Mutating a nanobody against a RelE/ParE family toxin

The target is a type II toxin-antitoxin system RelE/ParE family toxin from Cyanobacteriota.

Target sequence: MPKLNKRAVVIQDLIDIATYISQDNLDAGDRFLYAVEATFQQIAKLPGIGRFSGFTHPRLTQVRQFPVKGFKNYLIYYQVQEDIIDIMHVFQGSQNIPTILQQELKEEDQE

Starting nanobody, numbered sequentially rather than by an antibody scheme: QVQLQESGGGLVQAGGSLRLSCAASGNISSILYMGWYRQAPGKEREFVAAIFRTGLTYYADSVKGRFTISRDNAKNTVYLQMNSLKPEDTAVYYCASEFNSYWGQGTQVTVSS

Structure prediction before any mutation:
Amino acid sequence: MPKLNKRAVVIQDLIDIATYISQDNLDAGDRFLYAVEATFQQIAKLPGIGRFSGFTHPRLTQVRQFPVKGFKNYLIYYQVQEDIIDIMHVFQGSQNIPTILQQELKEEDQE
Amino acid sequence: QVQLQESGGGLVQAGGSLRLSCAASGNISSILYMGWYRQAPGKEREFVAAIFRTGLTYYADSVKGRFTISRDNAKNTVYLQMNSLKPEDTAVYYCASEFNSYWGQGTQVTVSS
């Protein structure tokens, strides 16, 4: 029974996205937050539901992605390790995602 | 324009409790979230907790189970109940919203062992 774990940065991702959406429509920001939480639960029930992202970096080859229901431009990036589902980021699809993740790996290694 | 005012900090022994308050004023009807960040000397500011207008709450892993964020809409005030305080919680605590991008004076929390 996999345990869903959200990395600290995911909380900031959610704040940033909901803030952006809400600038035009507060109700849409609310709906986004409910939808992302519901989508996390769907991933917890079916960890294989997301497709592999196709990243080539050796430490990112198992990263999967799955869209937030109702917000198809926003993708949840996660990986499954043993019985833990590691929620890594929620990104809008226009972001340069492989570069961001690779930079984060470098920063973790150099601390 | 929204104004935020923190209060409730102080000195407390480890294991003790404090309740921080953040009162909002101004054009508050459109506030999406209110939350708390903290900064210890020599460290970067870190996220602590947030509450959204939906009522959804989020916490940093380091405070889950010990801190509770809540909101009183009638008073336009957000509270951070901090229980089981540890010396590692010593910091200046800042209230934030999506309209307030600068950090004021904050409120000092000091936890002695």

All structures and binding effects described here are computed predictions, not measurements.

Trial 1. Arg53→His replaces a CDR2 arginine that lies against target Leu26 and Asp30 and forms salt bridges with Asp27 and Asp30. The variant is predicted to bind far less avidly than its parent, the starting design. It has no reliable docked position. A shorter, mostly neutral histidine presumably cannot replace the charge pairing in this parent.

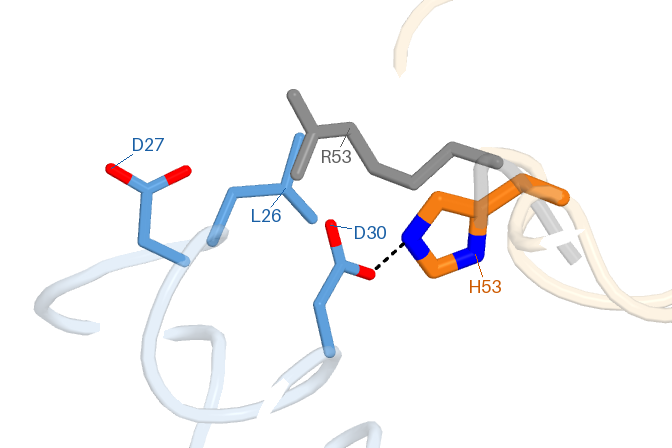
Arg53→His beside target Leu26, Asp27 and Asp30, with the old side chain gray, the new one orange and target residues blue. The close-ups each come from a single predicted structure, whose polar contacts are dashed; the text goes by what most predictions agree on, which may be fewer bonds.

Trial 2. Tyr33→Glu changes the CDR1 ring that rests on target Ile15. The predicted verdict is a badly impaired binder. No convincing complex forms, perhaps because trading an aromatic ring for a charge beside isoleucine costs more than this particular interface can absorb.

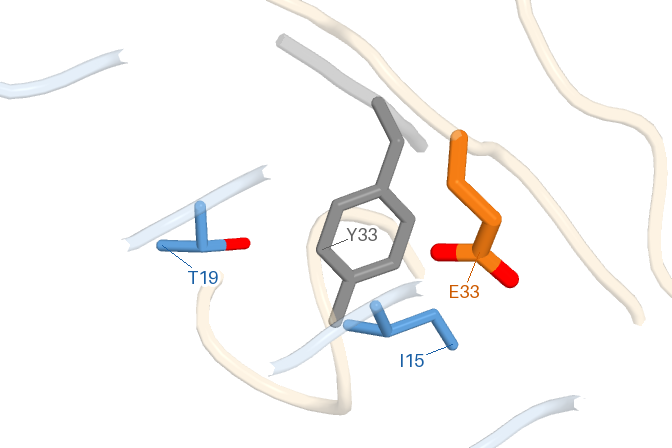
Tyr33→Glu with target Ile15 and Thr19.

Trial 3. This trial combines Ser30→Ile, Thr54→His, Leu56→Tyr and Tyr58→Leu. Ser30 grazes target Leu26, Thr54 meets target Asp30 and Tyr34, and Leu56 covers target Leu33, Tyr34 and Glu37. Tyr58 touches target Ile11 and Leu14 and hydrogen-bonds to Glu37. Versus the parent, the variant is expected to be the weaker binder. Tyr56 takes over the bond to target Glu37, but binder Tyr37 loses its hydrogen bond to target Gln12, and Arg53 its salt bridge to target Asp30. Those losses may matter, though no single mutation can be blamed.

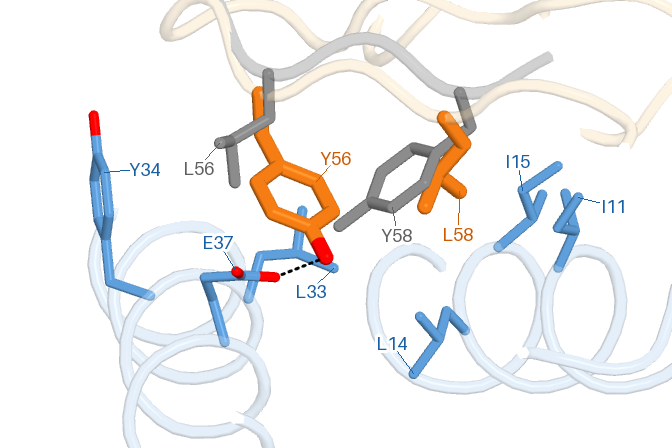
Tyr58→Leu and Leu56→Tyr among target Ile11, Leu14, Leu33 and Glu37.

Trial 4. Leu32→Ile moves the branch point of a CDR1 side chain touching target Ala18 and Thr19. In sum, the prediction is an improvement, and this variant becomes the parent. Ile32 keeps target Thr19 and exchanges Ala18 for Ser22, which suggests a better fit to the helix with much the same nonpolar chemistry.

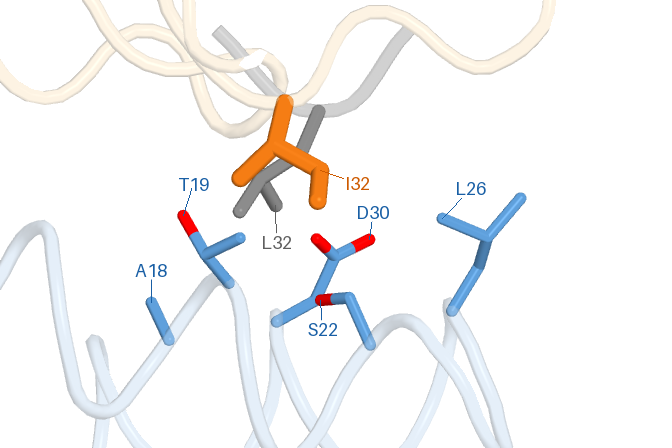
Leu32→Ile against target Ala18, Thr19 and Ser22.

Trial 5. Ile32→His puts a polar ring where isoleucine meets target Thr19 and Ser22. The nanobody carrying it is predicted to underperform the parent. His32 keeps both contacts, hydrogen-bonds to target Thr19 and reaches Leu26, while binder Glu98 leaves target Thr19. The new bond may not repay the cost of taking histidine out of water.

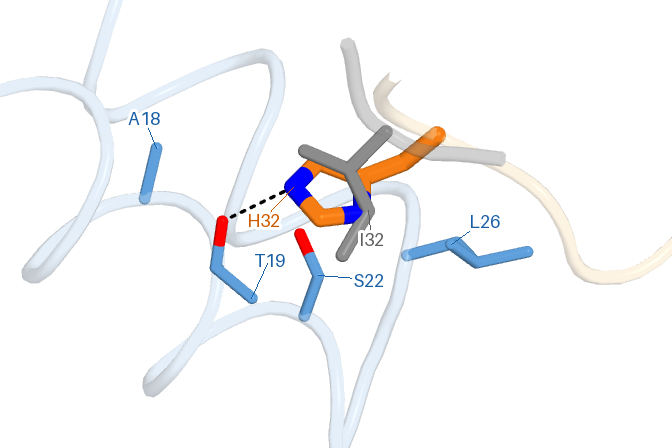
Ile32→His with target Thr19, Ser22 and Leu26.

Trial 6. Phe52→Tyr, Arg53→His and Leu56→Lys all alter CDR2. In the parent, Phe52 sits on target Ile15 and Leu33, Arg53 pairs with target Asp30, and Leu56 touches target Leu33 and Glu37. The variant is expected to bind much less avidly. It cannot be placed with confidence. Added polarity around target Leu33 is one plausible cause, and removing the salt bridge is another.

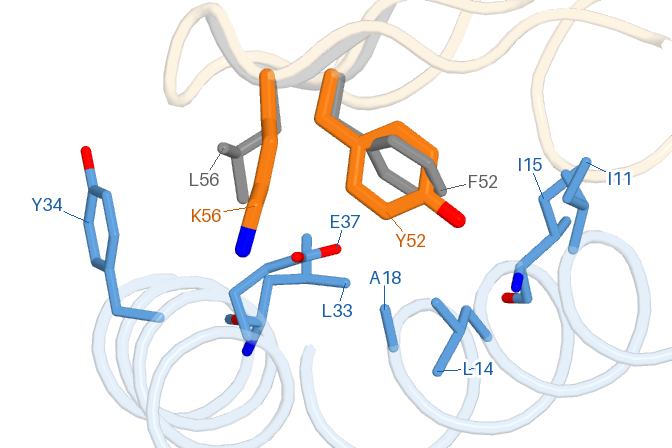
Phe52→Tyr and Leu56→Lys laid onto the parent's pose, near target Ile15, Leu33 and Glu37.

Trial 7. Tyr58→Gln removes the ring that covers target Ile11 and Leu14 and hydrogen-bonds to Glu37. The computed verdict is a severely impaired binder. Gln58 bonds to target Lys6 and Glu37 and still touches Ile11, but loses the packing against Leu14 and Glu37. Hydrogen bonds are apparently no substitute for the broad face of this ring.

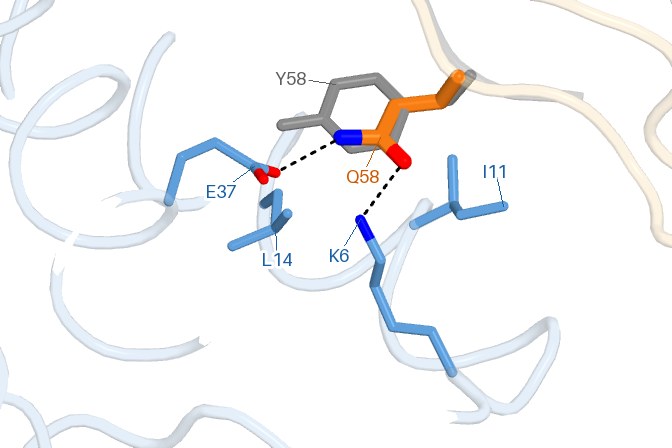
Tyr58→Gln among target Lys6, Ile11, Leu14 and Glu37.

Trial 8. Ile28→Thr, Tyr33→Glu, Arg53→Trp and Thr54→Arg come together. Ile28 has no lasting contact, Tyr33 rests on target Ile15, Arg53 meets target Leu26 and Asp30, and Thr54 meets target Asp30 and Tyr34. Versus the parent, this is predicted to be by far the weaker binder. There is no dependable complex to inspect, though two bulkier neighbors might crowd the CDR2 turn.

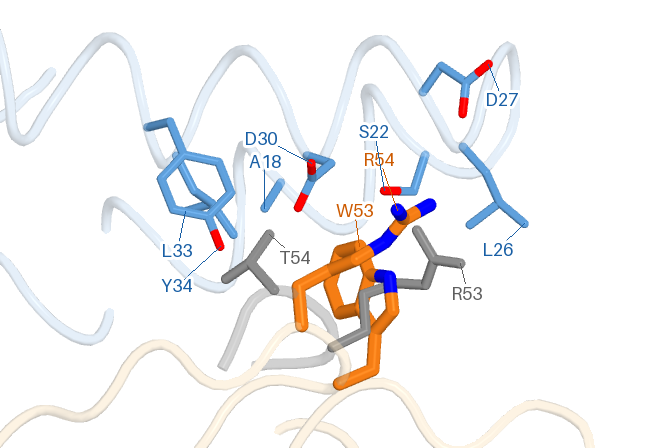
Arg53→Trp and Thr54→Arg near target Leu26, Asp27, Asp30 and Tyr34.

Trial 9. Ile32→Leu restores the original residue beside target Thr19 and Ser22, while Tyr33→Arg and Phe52→Ile replace two rings on target Ile15. The prediction amounts to a large setback. No clear binding mode emerges. Leu32 was compatible with docking in the starting design, so suspicion falls mainly on the loss of the two rings.

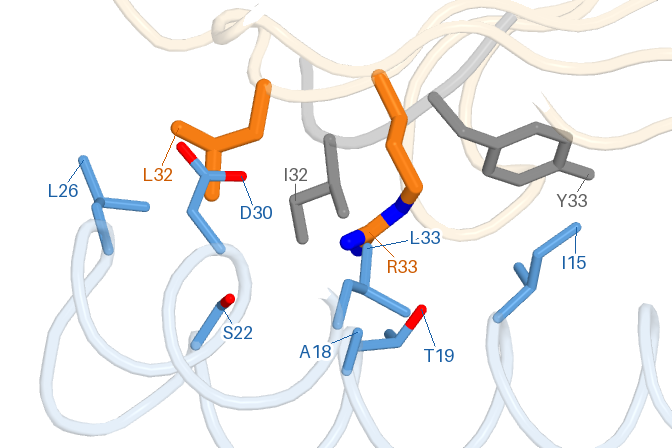
Ile32→Leu and Tyr33→Arg with target Ile15, Ala18, Thr19 and Ser22.

Trial 10. The mutations are Ser30→Glu, Ile32→Tyr, Leu56→Ile and Tyr59→His. Ser30 and Tyr59 only brush target Leu26 and Ile11 respectively, Ile32 touches target Thr19 and Ser22, and Leu56 touches target Leu33 and Glu37. This nanobody is modelled to underperform the parent. Tyr32 reaches widely, from target Ala18 to Leu33, and hydrogen-bonds to Gly29 and Asp30, but binder Thr54 loses its backbone bond to target Tyr34. That loss, or burial of the new hydroxyl, may outweigh the gains.

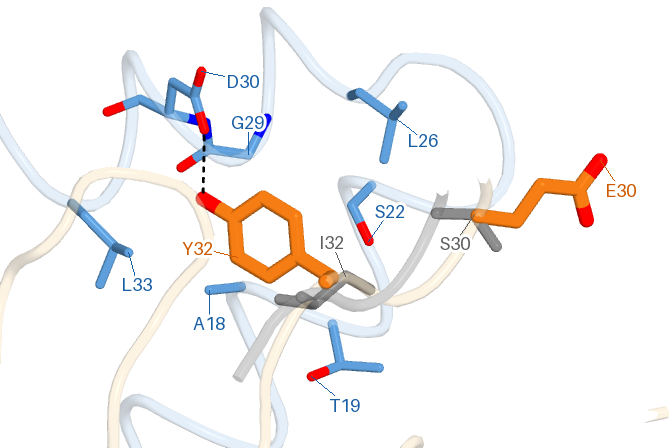
Ile32→Tyr and Ser30→Glu near target Ser22, Leu26, Gly29 and Asp30.

Trial 11. Ile32→Phe and Tyr33→Glu change the CDR1 contacts with target Ile15, Thr19 and Ser22, while Arg53→Ser and Leu56→Met change the CDR2 contacts with target Leu26, Asp30, Leu33 and Glu37. The variant is predicted to bind far less avidly than the parent. Its placement is uncertain, so contacts offer no explanation, although it gives up both side chains whose replacement was costly in trials 1 and 2.

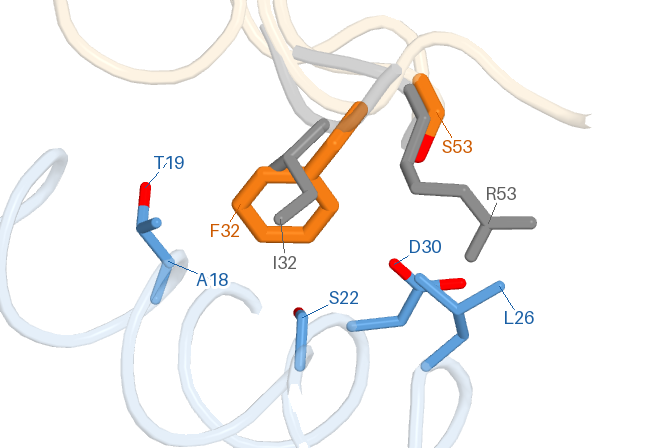
Ile32→Phe and Arg53→Ser laid onto the parent's pose, with target Thr19, Ser22, Leu26 and Asp30.

Trial 12. Thr54→Arg alone replaces a residue that lies against target Asp30 and Tyr34 and makes a backbone hydrogen bond to the latter. The predicted verdict is a greatly impaired binder. Yet Arg54 keeps those contacts and adds salt bridges to target Asp27 and Asp30, and the only loss is binder Glu98 on target Thr19. The contacts do not explain the result; possibly a long, charged side chain is costly to accommodate beside binder Arg53.

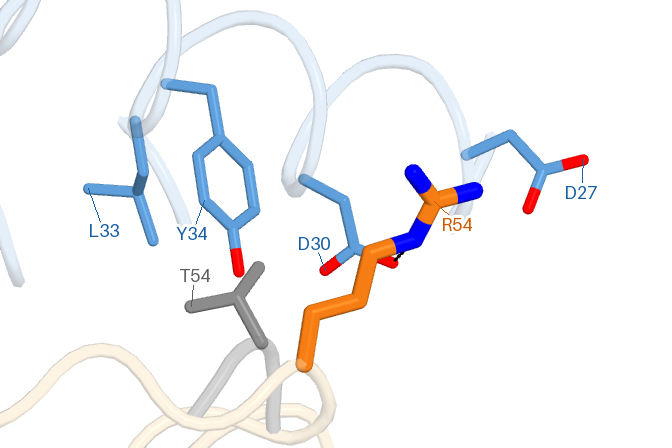
Thr54→Arg with target Asp27, Asp30 and Tyr34.

Trial 13. Ile32→Phe, Thr54→Gly and Leu56→Met replace the residues on target Thr19 and Ser22, Asp30 and Tyr34, and Leu33 and Glu37, respectively. Versus the parent, the variant is expected to be the stronger binder, and all three mutations carry forward. Phe32 spans target Ala18, Thr19, Ser22, Leu26, Gly29 and Asp30. Gly54 makes backbone hydrogen bonds to target Asp30 and Tyr34, Met56 adds target Tyr34, and Arg53 regains its salt bridge to target Asp27. A nonpolar ring between the helices and a less hindered turn plausibly give a closer fit, but the credit belongs to the set.

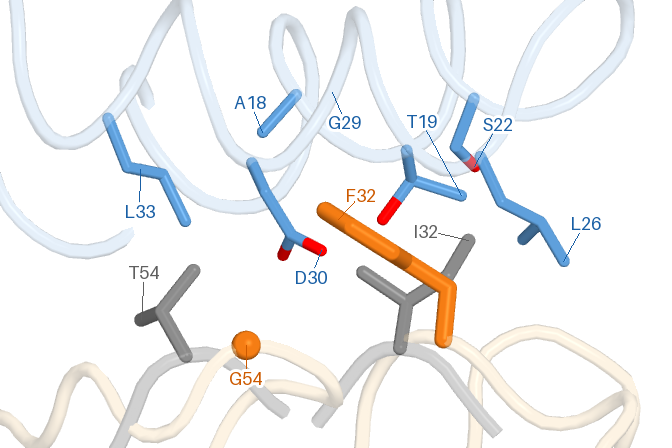
Ile32→Phe and Thr54→Gly among target Ala18, Ser22, Leu26, Gly29 and Asp30.

Trial 14. Tyr33→Glu, Arg53→Ser and Gly54→Ala alter the ring on target Ile15, the arginine bridging target Asp27 and Asp30, and the glycine bonded to target Asp30 and Tyr34. The computed result is a major setback. No trustworthy complex appears. Serine may be too short to replace the arginine's contacts, and even a methyl could hinder the turn, but these effects cannot be separated.

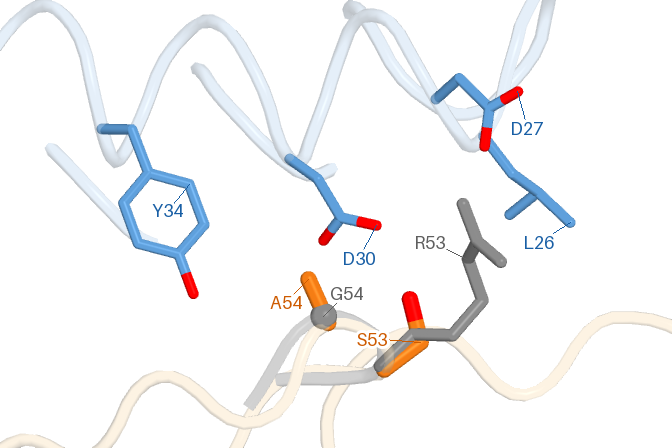
Arg53→Ser and Gly54→Ala laid onto the parent's pose, beside target Leu26, Asp27, Asp30 and Tyr34.

Trial 15. Tyr33→Glu and Arg53→His are joined by Phe99→Ala and Asn100→Gln in CDR3. Tyr33 touches target Ile15, Arg53 engages target Leu26, Asp27 and Asp30, and neither CDR3 residue has a persistent contact. The nanobody carrying all four is predicted to outperform the parent, and replaces it. Glu33 still lies on target Ile15, and His53 touches target Leu26 and hydrogen-bonds to Asp30. Ala99 meets target Thr19, and Gln100 takes over the bond to target Gln12 from binder Tyr37. The first two mutations each fared very poorly in the starting design, so the new CDR3 contacts, the mutations from trial 13, or both probably change what those positions tolerate.

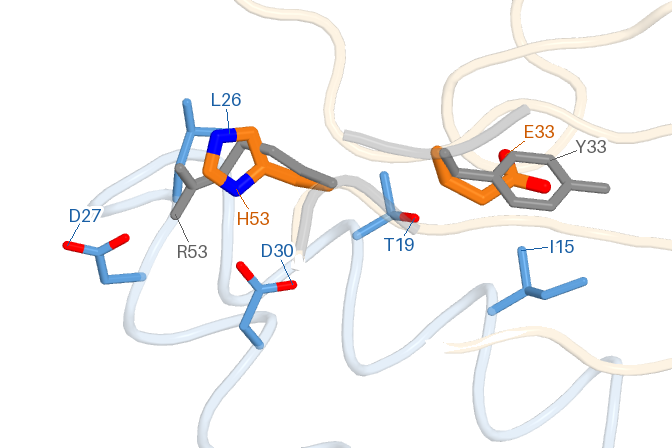
Arg53→His and Tyr33→Glu with target Ile15, Leu26 and Asp30.

Trial 16. Phe32→Leu, Glu33→Tyr and Ala99→Phe restore starting residues, alongside Gly54→Phe. In the parent, Phe32 spans two target helices, Glu33 and Ala99 touch target Ile15 and Thr19 respectively, and Gly54 bonds to target Asp30 and Tyr34. The variant is expected to bind much less avidly. Leu32 falls short of target Gly29 and Asp30, Phe54 and His53 both lack the bond to that aspartate, and Phe99 and Gln100 disengage. The damage seems to be spread over all three loops.

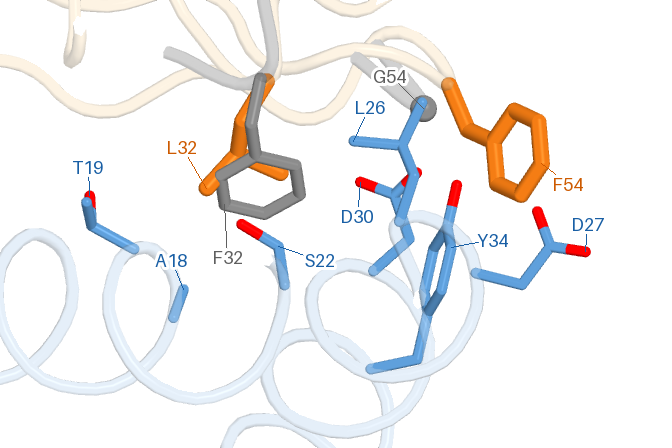
Phe32→Leu and Gly54→Phe near target Ala18, Leu26, Asp30 and Tyr34.

Trial 17. Glu98→Met removes the charge from a CDR3 residue resting on target Thr19. The predicted verdict is an impaired binder, so the parent stays. Met98 finds no stable partner on the target, suggesting that a useful contact is lost with nothing in return.

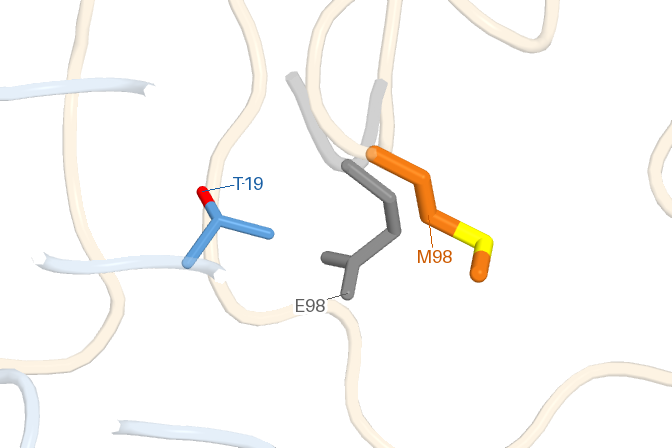
Glu98→Met beside target Thr19.

The best design comes from trial 15. It carries Leu32→Phe, Tyr33→Glu, Arg53→His, Thr54→Gly, Leu56→Met, Phe99→Ala and Asn100→Gln, has a confidently modelled interface, and is predicted to bind far better than the starting nanobody.

Final sequence: QVQLQESGGGLVQAGGSLRLSCAASGNISSIFEMGWYRQAPGKEREFVAAIFHGGMTYYADSVKGRFTISRDNAKNTVYLQMNSLKPEDTAVYYCASEAQSYWGQGTQVTVSS

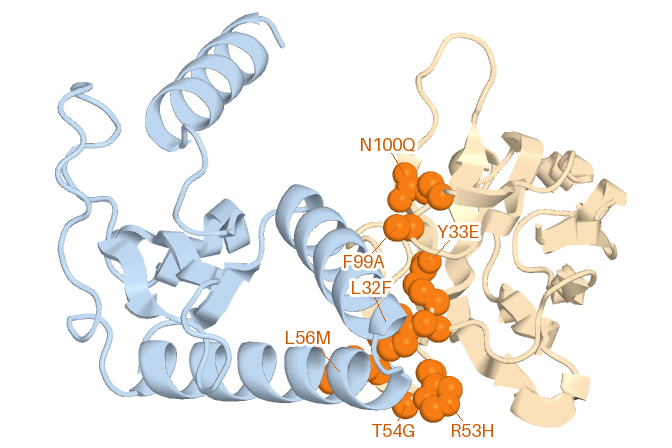
The final complex, with the target pale blue, the binder pale orange and side chains that differ from the start as orange spheres.

The predictions favor a binder that covers the nonpolar faces of the target's helices. Binder Tyr58 has the clearest support, with its ring on target Ile11 and Leu14 and a hydrogen bond to Glu37. Binder Phe47, Ala50 and Phe52 extend that cover across target Ile11, Ile15 and Leu33. Binder position 32 seems to prefer a nonpolar side chain, and the best combination has phenylalanine there, glycine at 54 for backbone bonding, and methionine at 56 over target Leu33, Tyr34 and Glu37.

Around that core, the predictions favor keeping Glu98 on target Thr19 and giving position 53 a side chain that can bond to target Asp30. Binder Glu33 and His53 are supported only together with that core, a small Ala99 on target Thr19 and Gln100 bonded to target Gln12; in the starting design, tyrosine and arginine do far better. The predictions argue against losing the ring at binder position 58, polar rings at 32, bulky residues at 54, and assuming that an extra hydrogen bond or salt bridge means tighter binding.